Mutating a minibinder against a DUF5678 domain-containing protein

Target, the DUF5678 domain-containing protein from a Poribacteria bacterium: MLITGDKKKDKKLWQDVKWSREHSQELHDNYERMWVAIYDQQVVASDKKPRMVEKIALEKTGVSRKELYIIYVEDSKALYRQAEF

Starting binder, 92 residues: MRREMLEAAKEIFKIIKEKLKNHPKVEGVEAKELPFNGLELKIKKKKSTITVHLFIVPGDEVNIALEKDDDLEANIKVPLSEAEEALKKLLQ

Computed backbone of the complex, before any changes:
């Protein structure tokens, strides 16, 4: 089962997810306490409000909502750990 | 709200992890936190590795993805209230 219904588009979306994890420090340094939209392995929108991020990203990229990866970047005090549990 | 959702998802992963520890075909299971309110459950079998990812998305939903040997097999978005059942179906 796939979010976009297209295997190639879902794999591309998944690459954006992995990109964010590989660049987590950069995202924390530049976008602390903001929502970001990631597409094509780059930040295409940022804002404090998630609906604004979605709007800006849709306008900039022209793709569907399902192709956008939108996340909240926690502040540096809450910097997560890759801790086992 | 996002923290509460993450803690609830962690409890779901802990339940599934405990069941998998007793499964005869499972050689290892590890759960860990990932960046941006994500979780990973890695399940090692004799000839394959299943990796389950979960992360919080806008709208009180979670994204659940399943990889088998680094190949994306499923990628879904469900309300958190449906996440445990969705995970069980994906892991059948």
């Amino acid at each position: 089962m796939l979010i976009t219904g297209d295997k190639k588009k879902d794999k591309k979306l998944w690459q954006d997810v992995k990109w964010s994890r590989e660049h987590s420090q950069e995202l924390h340094d530049n976008y602390e306490r903001m929502w970001v939209a990631i597409y094509d392995q780059q930040v295409v929108a940022s804002d404090k409000k998630p609906r604004m991020v979605e709007k800006i990203a849709l306008e900039k990229t022209g793709v569907s909502r399902k192709e956008l990866y939108i996340i909240y970047v926690e502040d540096s005090k809450a910097l997560y750990r890759q801790a086992e549990f | 709200m996002r923290r509460e959702m993450l803690e609830a998802a962690k409890e779901i992963f802990k339940i599934i992890k405990e069941k998998l520890k007793n499964h005869p075909k499972v050689e290892g299971v590890e759960a860990k936190e990932l960046p941006f309110n994500g979780l990973e459950l890695k399940i090692k079998k004799k000839k394959s590795t299943i990796t389950v990812h979960l992360f919080i998305v806008p709208g009180d939903e979670v994204n659940i993805a399943l990889e088998k040997d680094d190949d994306l097999e499923a990628n879904i978005k469900v309300p958190l209230s449906e996440a445990e059942e969705a995970l069980k179906k994906l892991l059948q």

The site took in the target's N-terminal residues, its helical stretch from K7 to H28, strand residues W35 and Y69 to Y72, and the tail ending in F85. The binder laid its first strand along that tail, set a loop against target S20 to H28, and faced target W14 with its later strands. All structures and binding outcomes here were computed, and none was measured. Each mutant was built on and compared with the reference, meaning the best design up to that point.

1. F36W had a negative predicted effect. In its binder loop, F36 had nestled against target S20, S24, L27, H28, I71 and V73. Tryptophan kept those contacts and added a hydrogen bond to the backbone of target S20. The contacts did not explain the loss, though the larger ring may have fitted less comfortably.

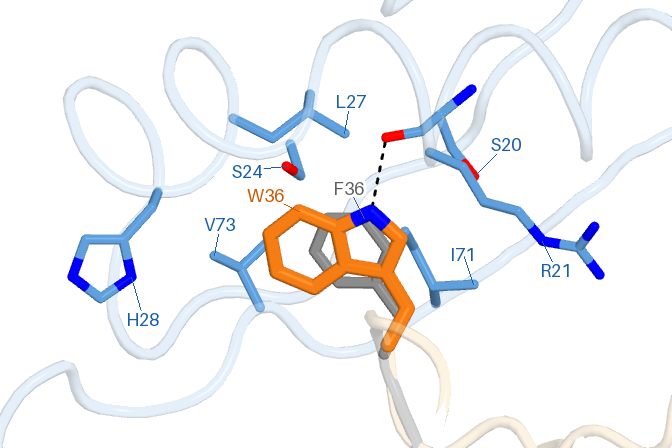
Binder F36W beside target S20, S24, L27, H28 and I71, with the old side chain in gray, the new one in orange and target residues in blue. Here and below, any dashes link polar atoms that lie close in one sampled model; the text follows the consensus of the predictions, so the two can differ.

2. The predicted effect of E67G was negative. On binder strand 4, glutamate had packed against target W14, hydrogen-bonded to it and formed a salt bridge with target K18. Glycine has no side chain to do this and can also destabilize a strand. The mutant could not be placed reliably on the target, so its contacts remained uncertain.

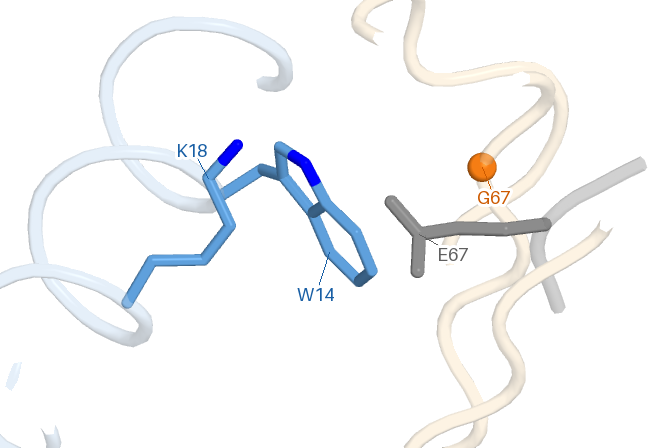
Binder E67G with target W14 and K18.

3. For N75F, the predicted effect was positive. On binder strand 5, asparagine had made backbone hydrogen bonds with target M1 and I3, touched I3 and hydrogen-bonded to target D10. Phenylalanine gave up the hydrogen bonds but lay against target I3, D10, L13 and W14. Covering this largely nonpolar patch probably outweighed the losses, which included the salt bridge from binder D71 to target K11. This mutant became the reference.

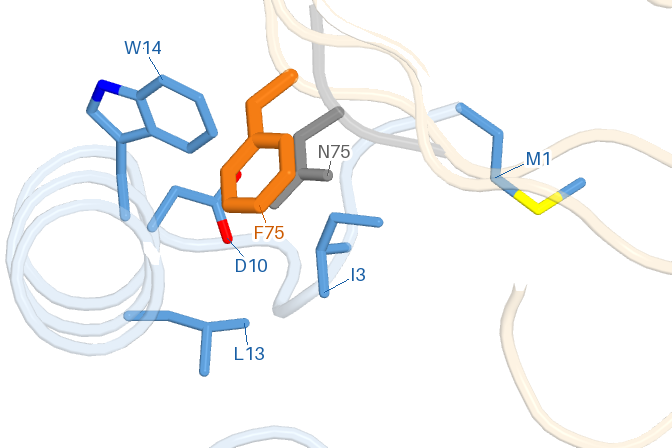
Binder N75F among target M1, I3, D10, L13 and W14.

4. E33W gave a negative predicted effect. The backbone of E33, on binder strand 1, had paired with that of target A83. Tryptophan rested against target R81 instead, and binder K14 and K17 both lost contact with target F85. The bulky ring may have displaced the target's tail.

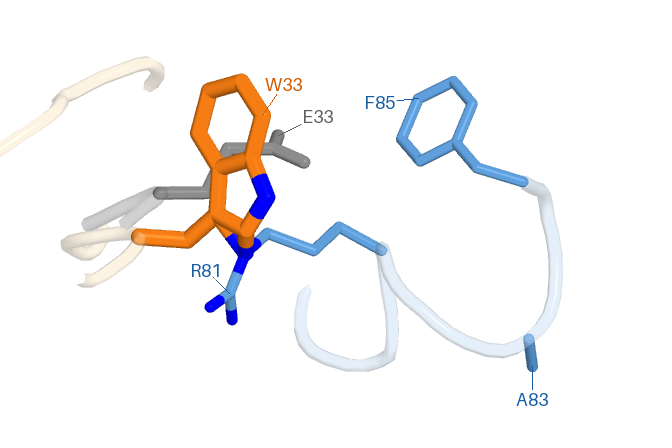
Binder E33W near target R81, A83 and F85.

5. With K17Y, the predicted effect was negative. From binder helix 1, lysine had hydrogen-bonded to the backbone of target F85, whereas tyrosine found no stable partner. The backbone bond from binder A31 to target F85 also disappeared, as did the contact of binder F55 with target Y69. A flexible, positive side chain plausibly suited the end of the target chain better.

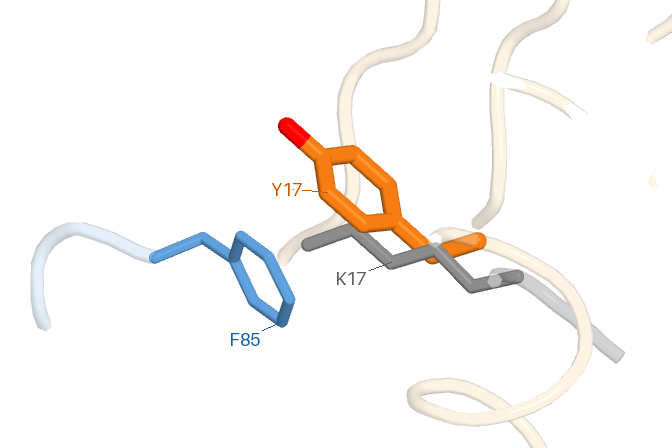
Binder K17Y with target F85.

6. E67M was predicted to have a negative effect. Methionine still lay against target W14, but lacked the hydrogen bond to it and the salt bridge to target K18. Packing gained elsewhere, including binder R2 on target W35, did not compensate. This suggested that the carboxylate mattered beyond the space it filled.

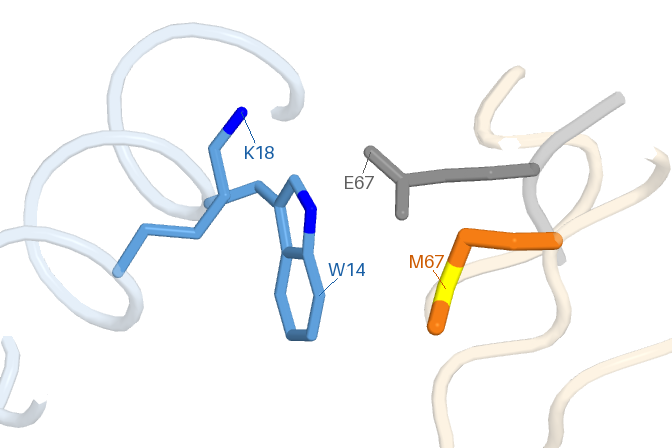
Binder E67M beside target W14 and K18.

7. The effect predicted for F36Y was negative. Tyrosine in this binder loop stayed against target S20, S24, L27 and I71 and hydrogen-bonded to the S24 backbone, but lost target H28 and V73. As with tryptophan, a new hydrogen bond brought no benefit, suggesting a preference for a smaller, wholly nonpolar ring.

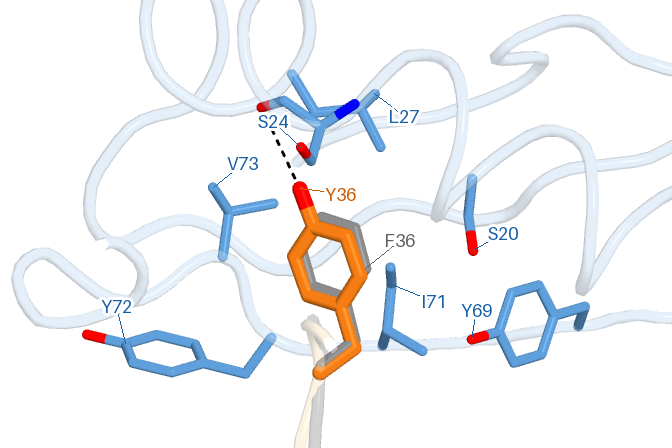
Binder F36Y among target S20, S24, L27, I71 and V73.

8. R2L was neutral in its predicted effect. On binder helix 1, arginine had only grazed target Y72 and E74, while leucine settled against target W35 and Y72. Binder E33 and P58 also gained packing, on target F85 and I70 respectively. The contacts did not show why this failed to help, and R2 was retained.

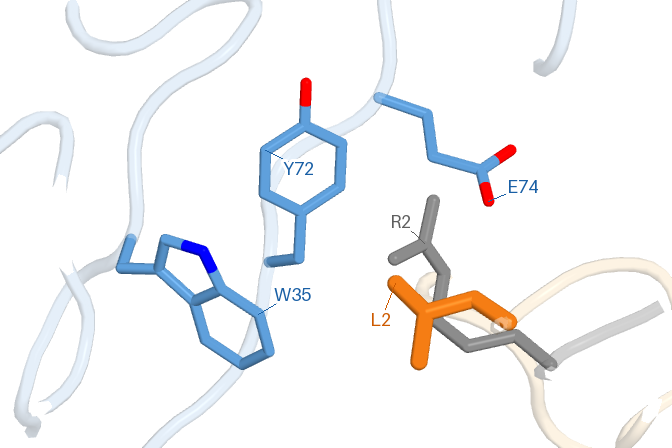
Binder R2L near target W35, Y72 and E74.

9. E67P produced a negative predicted effect. Proline touched target W14 but, like methionine, could neither hydrogen-bond to it nor pair with target K18. Lacking a backbone NH, it may also have distorted binder strand 4. Farther away, binder K17 and A31 lost their hydrogen bonds to target F85, although binder D71 regained its salt bridge with target K11.

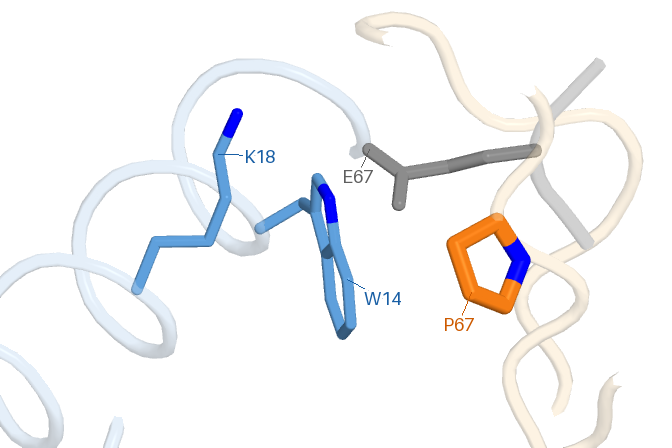
Binder E67P with target W14 and K18.

10. L34M, H53N and L72F together had a positive predicted effect. On binder strand 1, M34 kept leucine's contact with target R21 and added a backbone hydrogen bond to target Y80. On strand 3, N53 preserved histidine's packing on target W14 and hydrogen bond to R21, and now also packed against R21. On strand 5, F72 reached beyond target K11 and W14 to K7 and D10, plausibly covering the nonpolar stems of those charged side chains. No single mutation could be credited, and all three entered the reference.

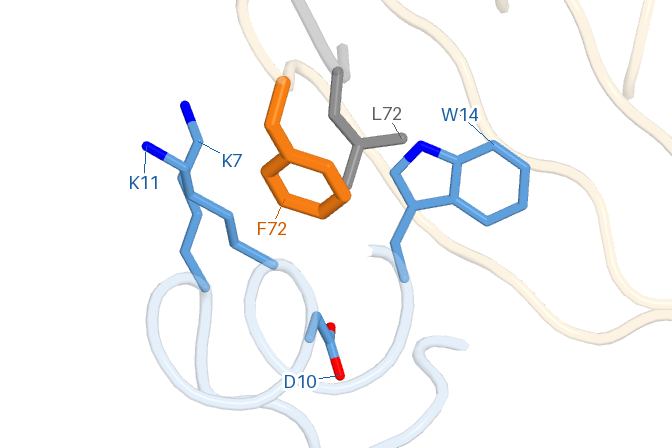
Binder L72F against target K7, D10, K11 and W14.

11. The predicted effect of F75L was positive. Leucine gave up target W14 but kept target I3, D10 and L13, and the backbone hydrogen bond with I3 returned. Binder V57, P58 and N63 gained contacts with target Y69, W35 and I3, respectively. The smaller side chain probably allowed nonpolar packing and strand pairing at once. This mutant became the reference.

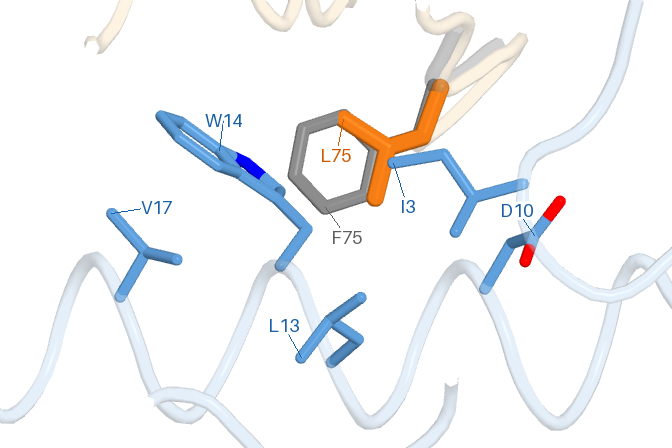
Binder F75L among target I3, D10, L13, W14 and V17.

12. K32R left predicted binding essentially unchanged. Lysine on binder strand 1 had rested against target E84. Arginine kept that contact, formed a salt bridge with E84 and reached target Q82. Competition from water may have limited the value of the charge pair, and K32 stayed.

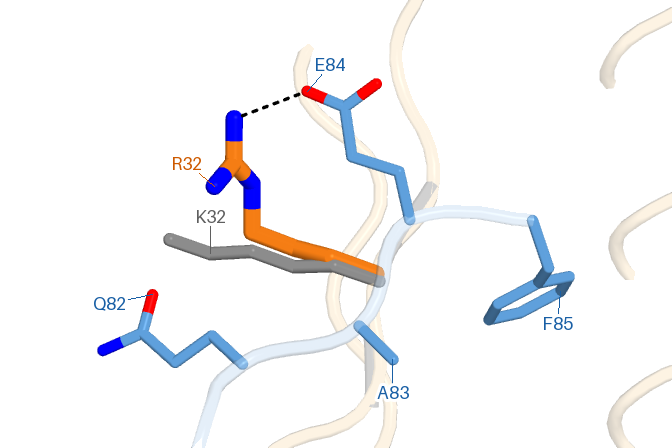
Binder K32R beside target Q82, A83, E84 and F85.

13. For K14R, the predicted effect was negligible. Both side chains extended from binder helix 1 to lie against target F85, presumably offering similar nonpolar stems. Binder F36 picked up a contact with target V73, but the reference stood.

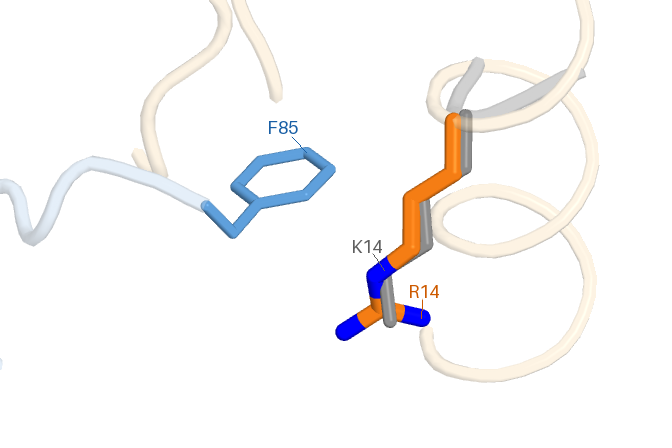
Binder K14R with target F85.

14. E30K had no appreciable predicted effect. Glutamate on binder strand 1 had sat near the likewise negative target E84. Lysine removed that apparent clash of charges but hardly reached E84, suggesting that the repulsion had cost little. The mutation was not kept.

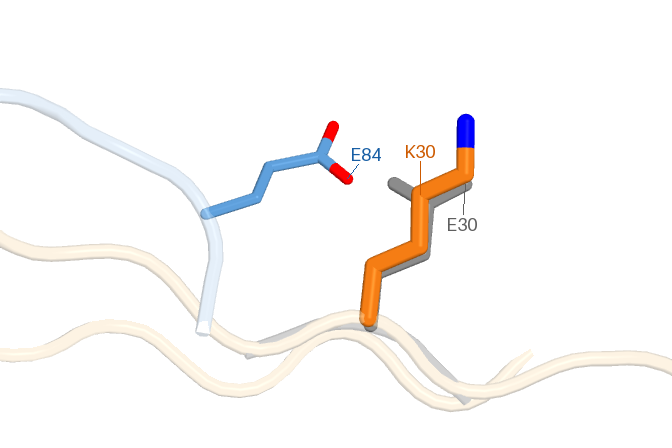
Binder E30K near target E84.

15. L75H carried a negative predicted effect. Histidine contacted target I3, D10, L13 and W14 and hydrogen-bonded to the D10 backbone, but lost the backbone pairing with I3. Binder V57 and N63 also let go of target Y69 and I3. Like phenylalanine, the ring seemed to hinder strand pairing, and it brought polar atoms into a largely nonpolar patch.

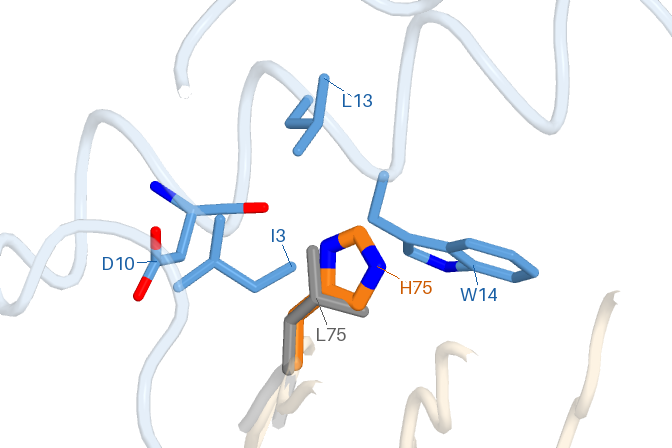
Binder L75H among target I3, D10, L13 and W14.

16. The predicted effect of R3K was neutral. Neither side chain at this position on binder helix 1 made lasting contact with the target, and the swap preserved the charge. R3 was retained.

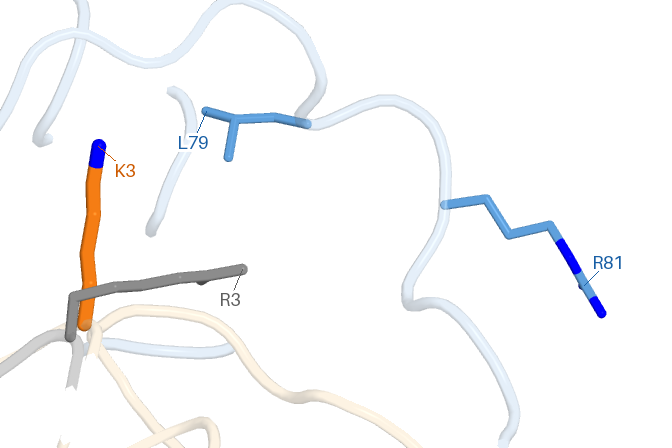
Binder R3K with target L79 and R81.

The best design was mutant 11, carrying L34M, H53N, L72F and N75L relative to the start. Its predicted binding was far better than the starting binder's, and its interface was modelled with confidence.

Final binder: MRREMLEAAKEIFKIIKEKLKNHPKVEGVEAKEMPFNGLELKIKKKKSTITVNLFIVPGDEVNIALEKDDDFEALIKVPLSEAEEALKKLLQ

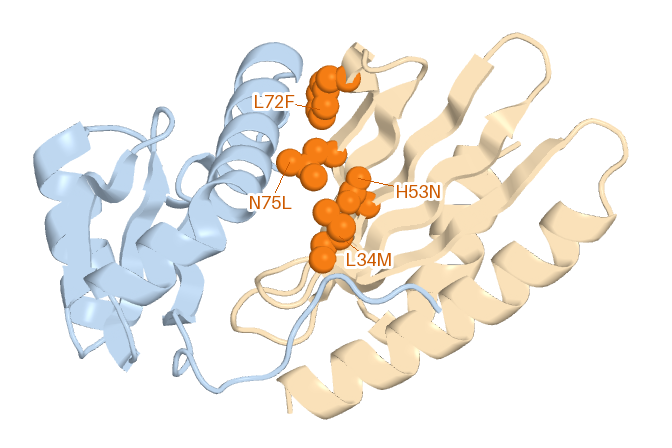
The final complex, with the target in pale blue, the binder in pale orange and side chains that differ from the start as orange spheres.

The predictions favored a binder that held both ends of the target and covered the helical surface between them. At the N-terminal end, binder position 75 did best with a medium-sized aliphatic residue: leucine packed against target I3 and L13 while pairing with the I3 backbone. Around target W14, the predictions favored glutamate at binder 67, which also engaged target K18. They favored binder M34, N53 and F72 as a set, spanning target K7 to R21. Binder 36 did best with phenylalanine against target L27, H28 and I71. At the tail, the favored designs kept the backbones of binder A31 and E33 paired with target F85 and A83, with binder K17 bonding to the F85 backbone.

The predictions argued against larger or more polar rings at binder 36, histidine at 75, aromatic replacements at 17 and 33, and loss of the carboxylate at 67. The substitutions tried at binder 2, 3, 14, 30 and 32 made little predicted difference, even when they added packing or a salt bridge.